Engineer: The target is a GXWXG domain-containing protein from Penicillium.

Target sequence: MTAIDKFFEIANAKGRIDEAAVAEIYDQLDAIPSEGLVGSWKGTSLDTGHPAHERLLEVSWAGKDFHSIDDVDPVIIYDDSGKRVVSEEFGKARIRQVIFRDVATASMVYDKLAIIDSFRRVTDDIVLGAMDSRDLNVHGTYYFYLTRNRD

Starting minibinder: METYETPDPNVKIEIEKSKDGRYVTLYLYDKEGGEDVTLPAHPEFGVIVPDDKISEKNKKRLIEAIKEVLGDLDPEVVKAQEEKIKNL

The predicted pose of the binder on its target:
């Protein structure tokens, strides 16, 4: 089974996911050029027991919008009517190439938070993200994936 | 990109194959209902079932499309996917 096949297996699994299993998949996936993140994306949190999972559910996390390399809305949420809106709480972000787990890849660097999300390619329309957070890394690495929105 | 035709002209299901032809993504658009749902799919593990709300009529259309597009899925996988979609 390829790392991509294993990703689809865990994304369809019920219950809590083993973080080490996600890390193994992540490490085998290809790096992404920065322009590969440009676009609008639906976010899906992977429940490995990391506290960010419940936090993103609490805010009704919808995804991330990468308008350009220097213009990123890192947290899009659903409002009461189900409409995608920018969360002002989290500020803005930018795309840079960052070395994470020994590989330089497209990463989202928050302007206001001590967080860098580094992405690997699953498919042309799915990327697997790993959160490097100064405050939350004590709990392990939080993983999530983005699925490209059309239109 | 291929289109899976539906009886409602406001509802389209589109199918995009990956560059290597191994993986597909299904897109459900319902212009009148405002539904816009993306379902990445694997030829063995089936679709990643979203957490989005989908109307009952479009759940049925989606299940039919999955069976046609991913016709080689194990029957147990098909059954599990139908259950997940029905419960959205």
């Amino acid at each position: 089974m390829t790392a991509i096949d294993k990703f689809f297996e865990i994304a369809n699994a019920k219950g809590r996911i083993d973080e080490a299993a996600v890390a193994e998949i992540y490490d085998q996936l290809d790096a992404i050029p920065s322009e590969g993140l440009v676009g609008s994306w639906k976010g899906t949190s992977l429940d490995t027991g990391h506290p960010a999972h419940e936090r993103l559910l609490e805010v009704s996390w919808a995804g991330k919008d990468f308008h350009s390399i220097d213009d990123v809305d890192p947290v899009i949420i659903y409002d009461d009517s189900g409409k995608r809106v920018v969360s002002e709480e989290f500020g803005k972000a930018r795309i840079r190439q960052v070395i994470f787990r020994d590989v330089a890849t497209a990463s989202m660097v928050y302007d206001k938070l001590a967080i860098i999300d580094s992405f690997r390619r699953v498919t042309d329309d799915i990327v697997l993200g790993a959160m490097d957070s100064r405050d939350l890394n004590v709990h392990g690495t939080y993983y999530f994936y983005l699925t490209r929105n059309r239109d | 990109m291929e289109t899976y035709e539906t009886p409602d002209p406001n509802v389209k299901i589109e199918i995009e194959k990956s560059k290597d032809g191994r993986y597909v993504t299904l897109y459900l658009y319902d212009k009148e209902g405002g539904e816009d749902v993306t379902l990445p799919a694997h030829p063995e593990f089936g679709v990643i079932v979203p957490d989005d709300k989908i109307s009952e009529k479009n759940k049925k259309r989606l299940i039919e499309a999955i069976k046609e597009v991913l016709g080689d899925l194990d029957p147990e996988v098909v059954k599990a996917q139908e259950e997940k979609i029905k419960n959205l």

Analyst: All structures and binding effects here come from computation, not measurement.

Engineer: What do the binder mutations P40V and F45Y do?

Analyst: They are predicted to impair binding greatly. The binder's P40, on strand 3, rests against target F8, I126 and T147, and valine loses T147. Its F45, on strand 4, lies across target M1, D5, F8 and E9. Tyrosine keeps the backbone hydrogen bond to target N12 but loses E9. Either mutation could be responsible.

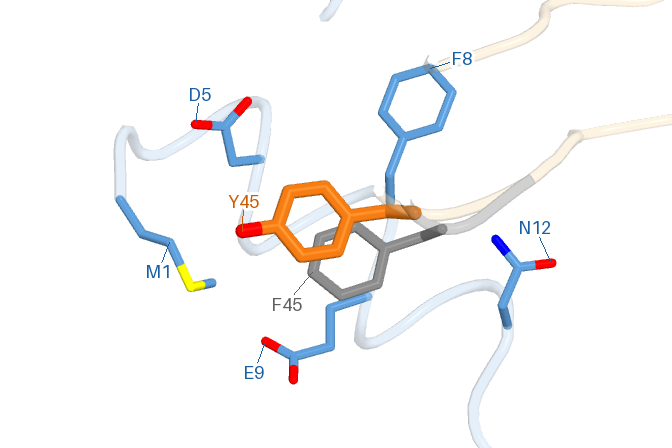
F45Y beside target M1, D5, F8, E9 and N12, with the old side chain gray, the new one orange and target residues blue. Dashes in these pictures mark polar contacts in a single prediction; some don't hold up in repeat predictions, and the text doesn't count them.

Engineer: What about E16N, K19S and R22M?

Analyst: Predicted binding is severely impaired, and no reliable pose emerges. E16N removes a negative charge near target D125, while K19 only grazed target D124. Methionine cannot make the salt bridge from the binder's R22 loop to target D5, a plausible cost.

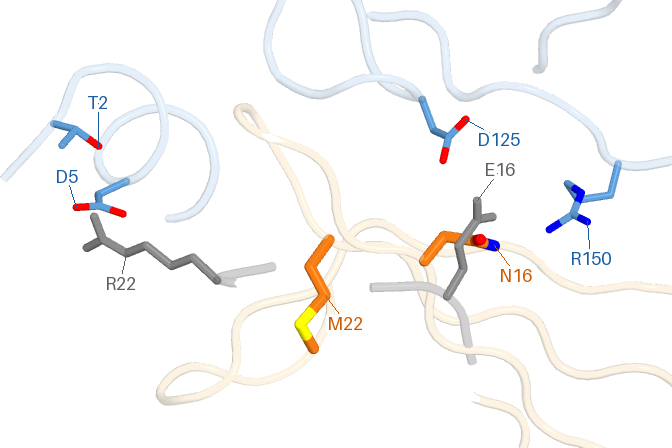
E16N and R22M overlaid on the reference pose, near target T2, D5, D125 and R150.

Engineer: And A41I, F45Y and I48T?

Analyst: These are predicted to impair binding sharply, leaving the binder's placement uncertain. Its loop residue I48 sits against target F8, A11 and Y145, a hydrophobic patch that may suit small, polar threonine poorly. A41I also adds bulk near target F8, and position 45 changes too.

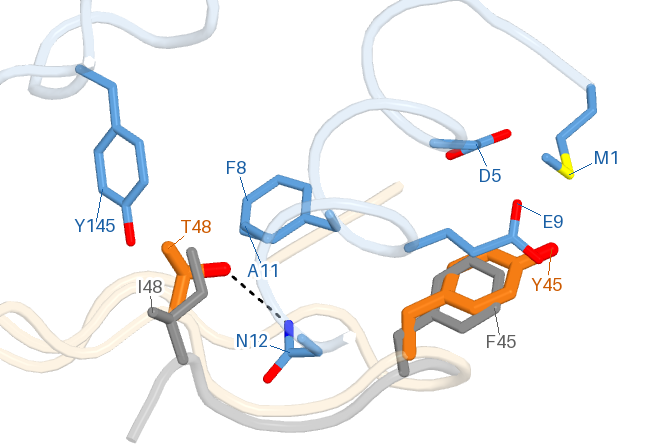
F45Y and I48T with target M1, D5, F8, E9, A11, N12 and Y145.

Engineer: How do M1N, K19R and F45W fare?

Analyst: They are predicted to impair binding heavily, with no dependable pose. The binder's M1 and K19 only brush the target, so I suspect F45W, which puts a larger ring against the target's first helix.

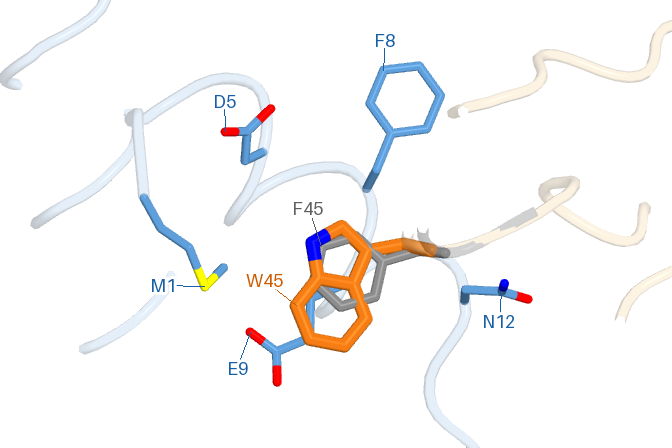
F45W with target M1, D5, F8, E9 and N12.

Engineer: What happens with Y27Q and A41V?

Analyst: The pair is predicted to impair binding markedly, and the pose becomes unclear. The binder's Y27, on strand 2, lies against target R150. Aromatic rings pair well with arginine's flat, charged group, and glutamine offers no ring. Valine's extra bulk near target F8 may also matter.

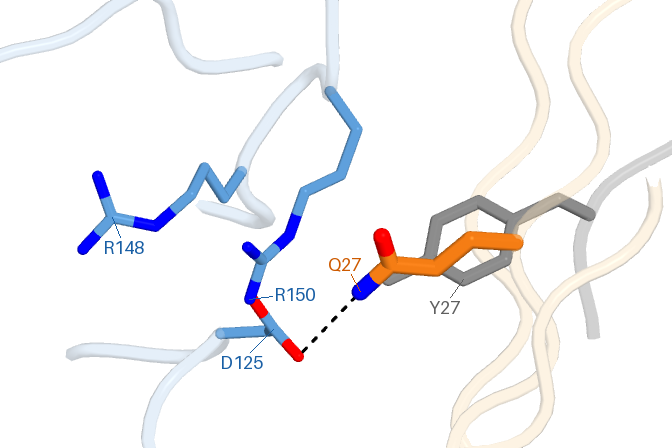
Y27Q near target D125, R148 and R150.

Engineer: Suppose the step is F45H with V47I?

Analyst: Expect greatly impaired binding, without a trustworthy pose. Histidine is smaller and more polar than phenylalanine, perhaps a poorer cover for target M1 and F8. The binder's V47 only skims target N12, though isoleucine's effect there cannot be separated out.

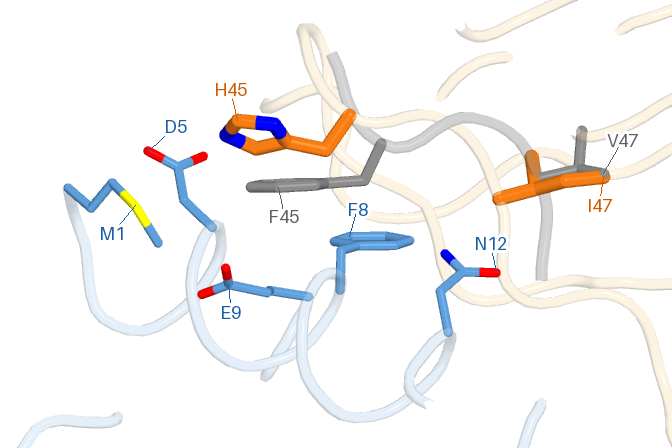
F45H and V47I overlaid on the reference pose, with target M1, D5, F8, E9 and N12.

Engineer: What of Y27E, H42V and D51Y?

Analyst: Together they are predicted to impair binding severely, and no clear pose remains. The binder's H42, on strand 3, hydrogen-bonds to target D5, which valine's side chain cannot do. The step also removes the ring against target R150 and the charge paired with target K42.

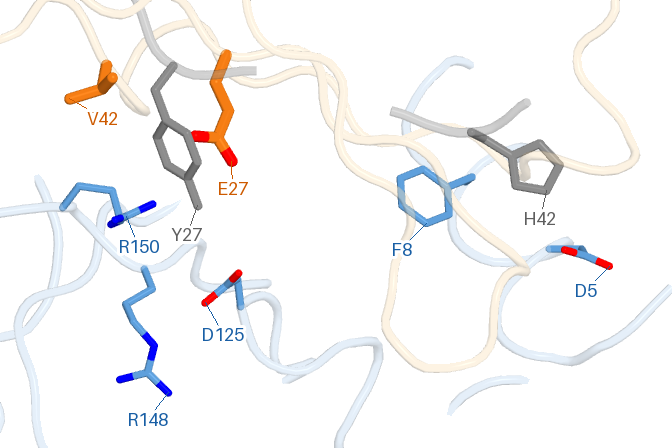
H42V and Y27E overlaid on the reference pose, near target D5, F8, D125, R148 and R150.

Engineer: And I48L with D52I?

Analyst: This is predicted to improve binding, and it becomes the reference. Leucine keeps target F8, A11 and Y145 and also reaches F7, so its different branching may fit the patch better. Position 52, in the same binder loop, gives up its salt bridge to target K42, and the binder's Y29 leaves target R150. The gain belongs to the pair, although leucine offers the clearer explanation.

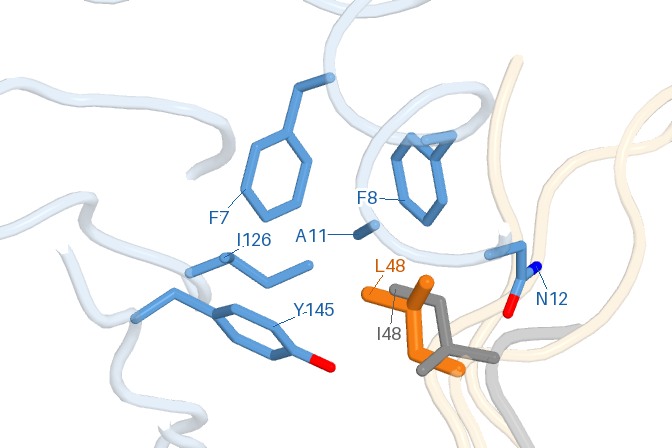
I48L among target F7, F8, A11, N12, I126 and Y145.

Engineer: From there, what do V47S and D51K do?

Analyst: They are predicted to impair binding substantially, with no convincing pose. In this reference, the binder's V47 makes a backbone hydrogen bond to target N12. Serine favors strands less than valine and might loosen that geometry. The binder's D51 now only grazes target L57, so lysine removes little direct contact.

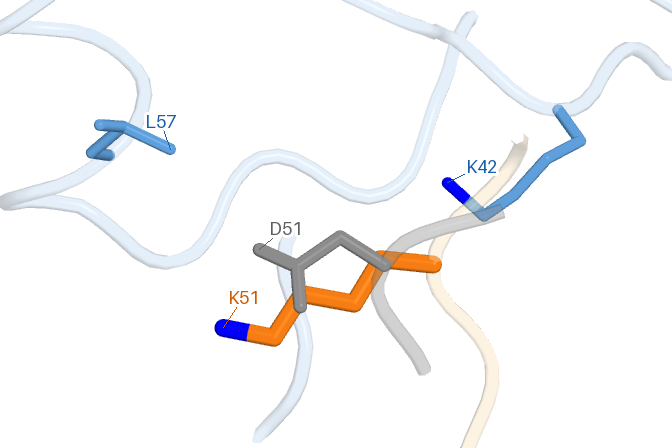
D51K overlaid on the reference pose, near target K42 and L57.

Engineer: How about Y27E with F45Y?

Analyst: Binding is predicted to be badly impaired, and the placement is unreliable. Glutamate could in principle pair with target R150, but it sacrifices the ring that lay there. With position 45 also altered, neither mutation can be blamed alone.

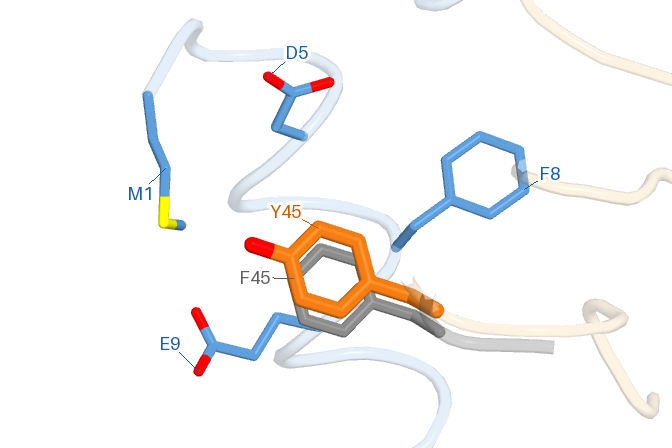
F45Y with target M1, D5, F8 and E9.

Engineer: What comes of R22G, Y27I and P50W?

Analyst: They are predicted to impair binding considerably. Tryptophan, in a binder loop, gains contact with target K42 and T147. However, glycine loses the salt bridge to target D5, and isoleucine hardly reaches target R150. The binder's Y23 also loses its hydrogen bond to D5, and its K19 a salt bridge to target D124. Those losses seem to outweigh the new packing.

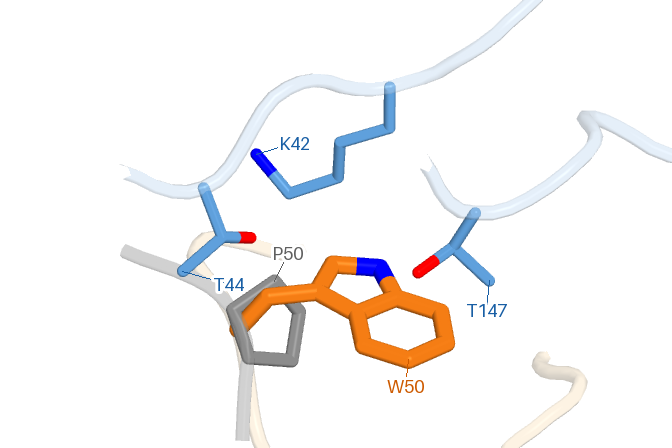
P50W beside target K42, T44 and T147.

Engineer: And R22K, D36N and D51K?

Analyst: These are predicted to improve binding, so all three join the reference. The binder's K22 preserves the salt bridge to target D5, K51 makes a backbone hydrogen bond to target K42, and N36 has no lasting contact. Elsewhere, the binder's E35 gains a salt bridge to K42, and its T38 meets target T147 and hydrogen-bonds to the R148 backbone. Some contacts go, including those to target D124 from K19 and to target N12 from K84. No single mutation earns the credit, but D51K is tolerated here, which points toward V47S in the earlier pairing.

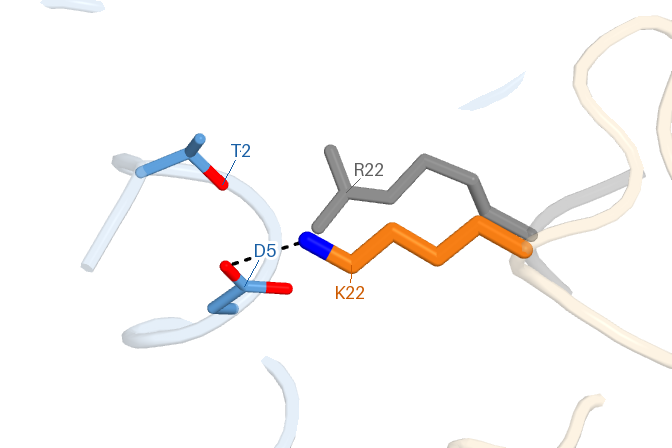
R22K near target T2 and D5.

Engineer: What do P40T and H42E do?

Analyst: A large impairment of binding is predicted, with no settled pose. Threonine brings a polar group to target F8 and I126, where proline's nonpolar ring sat. Glutamate replaces the histidine bonded to target D5, probably setting like charges against each other.

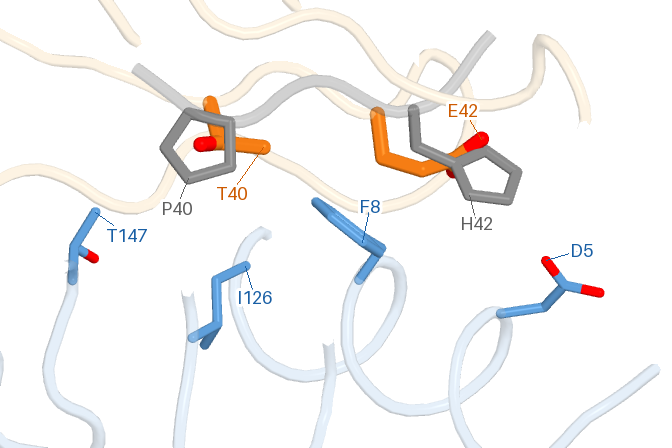
P40T and H42E overlaid on the reference pose, with target D5, F8, I126 and T147.

Engineer: What about L26V, F45Y and N87S?

Analyst: They are predicted to impair binding greatly. The pose shifts, and tyrosine touches target D5 and F8 but loses M1, E9 and the backbone bond to N12. The binder's K22 loses its salt bridge too. Positions 26 and 87 make no sustained target contact, so the added hydroxyl is the likeliest cause, though effects on the binder's fold remain possible.

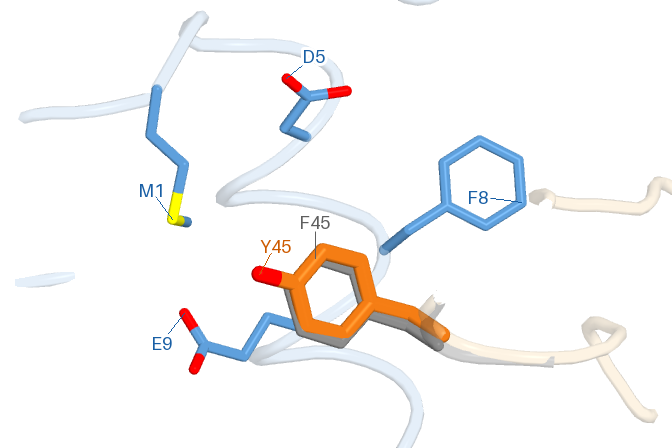
F45Y beside target M1, D5, F8 and E9.

Engineer: And F45Y with I52S?

Analyst: That combination is predicted to impair binding severely, leaving the pose unresolved. The binder's I52 now rests against target K42, and serine has little nonpolar surface to offer. F45Y again accompanies a large predicted loss, though it never appears alone.

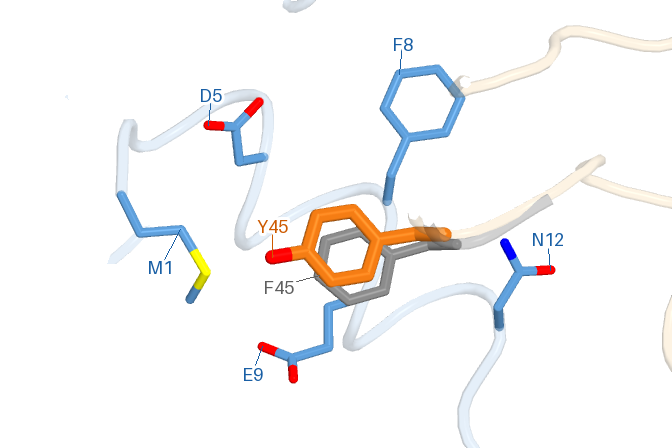
F45Y with target M1, D5, F8, E9 and N12.

Engineer: How do P40V, V47S and I52S turn out?

Analyst: Predicted binding is greatly impaired. Valine again loses target T147, the binder's S47 lacks the backbone bond to target N12, and its S52 only brushes target K42 and Y78. The binder's E35 also loses its salt bridge. New contacts from its Y29 and N36 apparently cannot compensate.

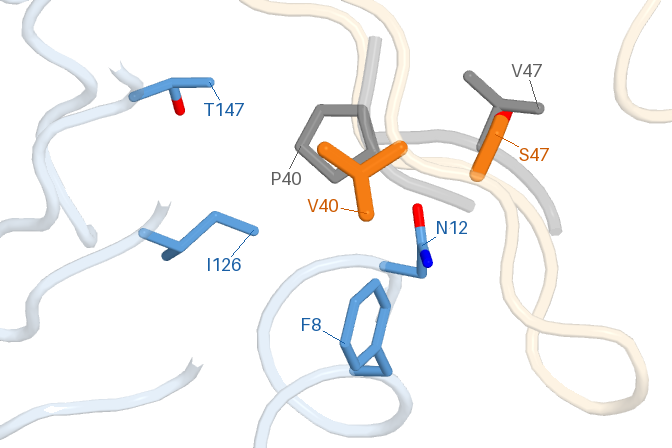
P40V and V47S near target F8, N12, I126 and T147.

Engineer: Which design is best overall?

Analyst: The one carrying R22K, D36N, I48L, D51K and D52I. It is predicted to bind far better than the start, with a confidently modelled interface.

Final sequence: METYETPDPNVKIEIEKSKDGKYVTLYLYDKEGGENVTLPAHPEFGVLVPKIKISEKNKKRLIEAIKEVLGDLDPEVVKAQEEKIKNL

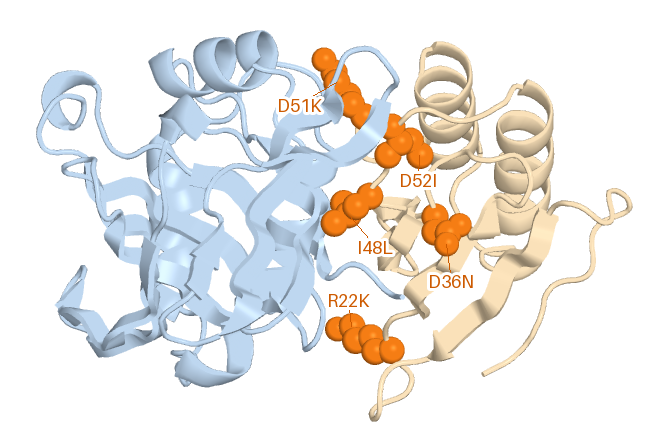
The final complex, with the target pale blue, the binder pale orange and side chains that differ from the start as orange spheres.

Engineer: What does this target want from a binder?

Analyst: The predictions favor nonpolar cover around target F8, supplied by the binder's Y23, P40, F45 and L48, with leucine reaching F7, A11 and Y145. Target D5 suits a positive charge at binder position 22 and hydrogen bonds from Y23 and H42. The binder's F45 and V47 hold target N12 through backbone bonds. At the edges, the predictions favor an aromatic ring at 27 against target R150, T38 beside target T147 and R148, and acidic E35 with nonpolar I52 around target K42.

Since mutations always come in groups, the cautions are inferences. The predictions argue against replacing P40, H42 or F45, even with close relatives such as tyrosine for phenylalanine. They also disfavor losing the charge at 22 or the ring at 27, and placing small polar residues at 47, 48 or 52.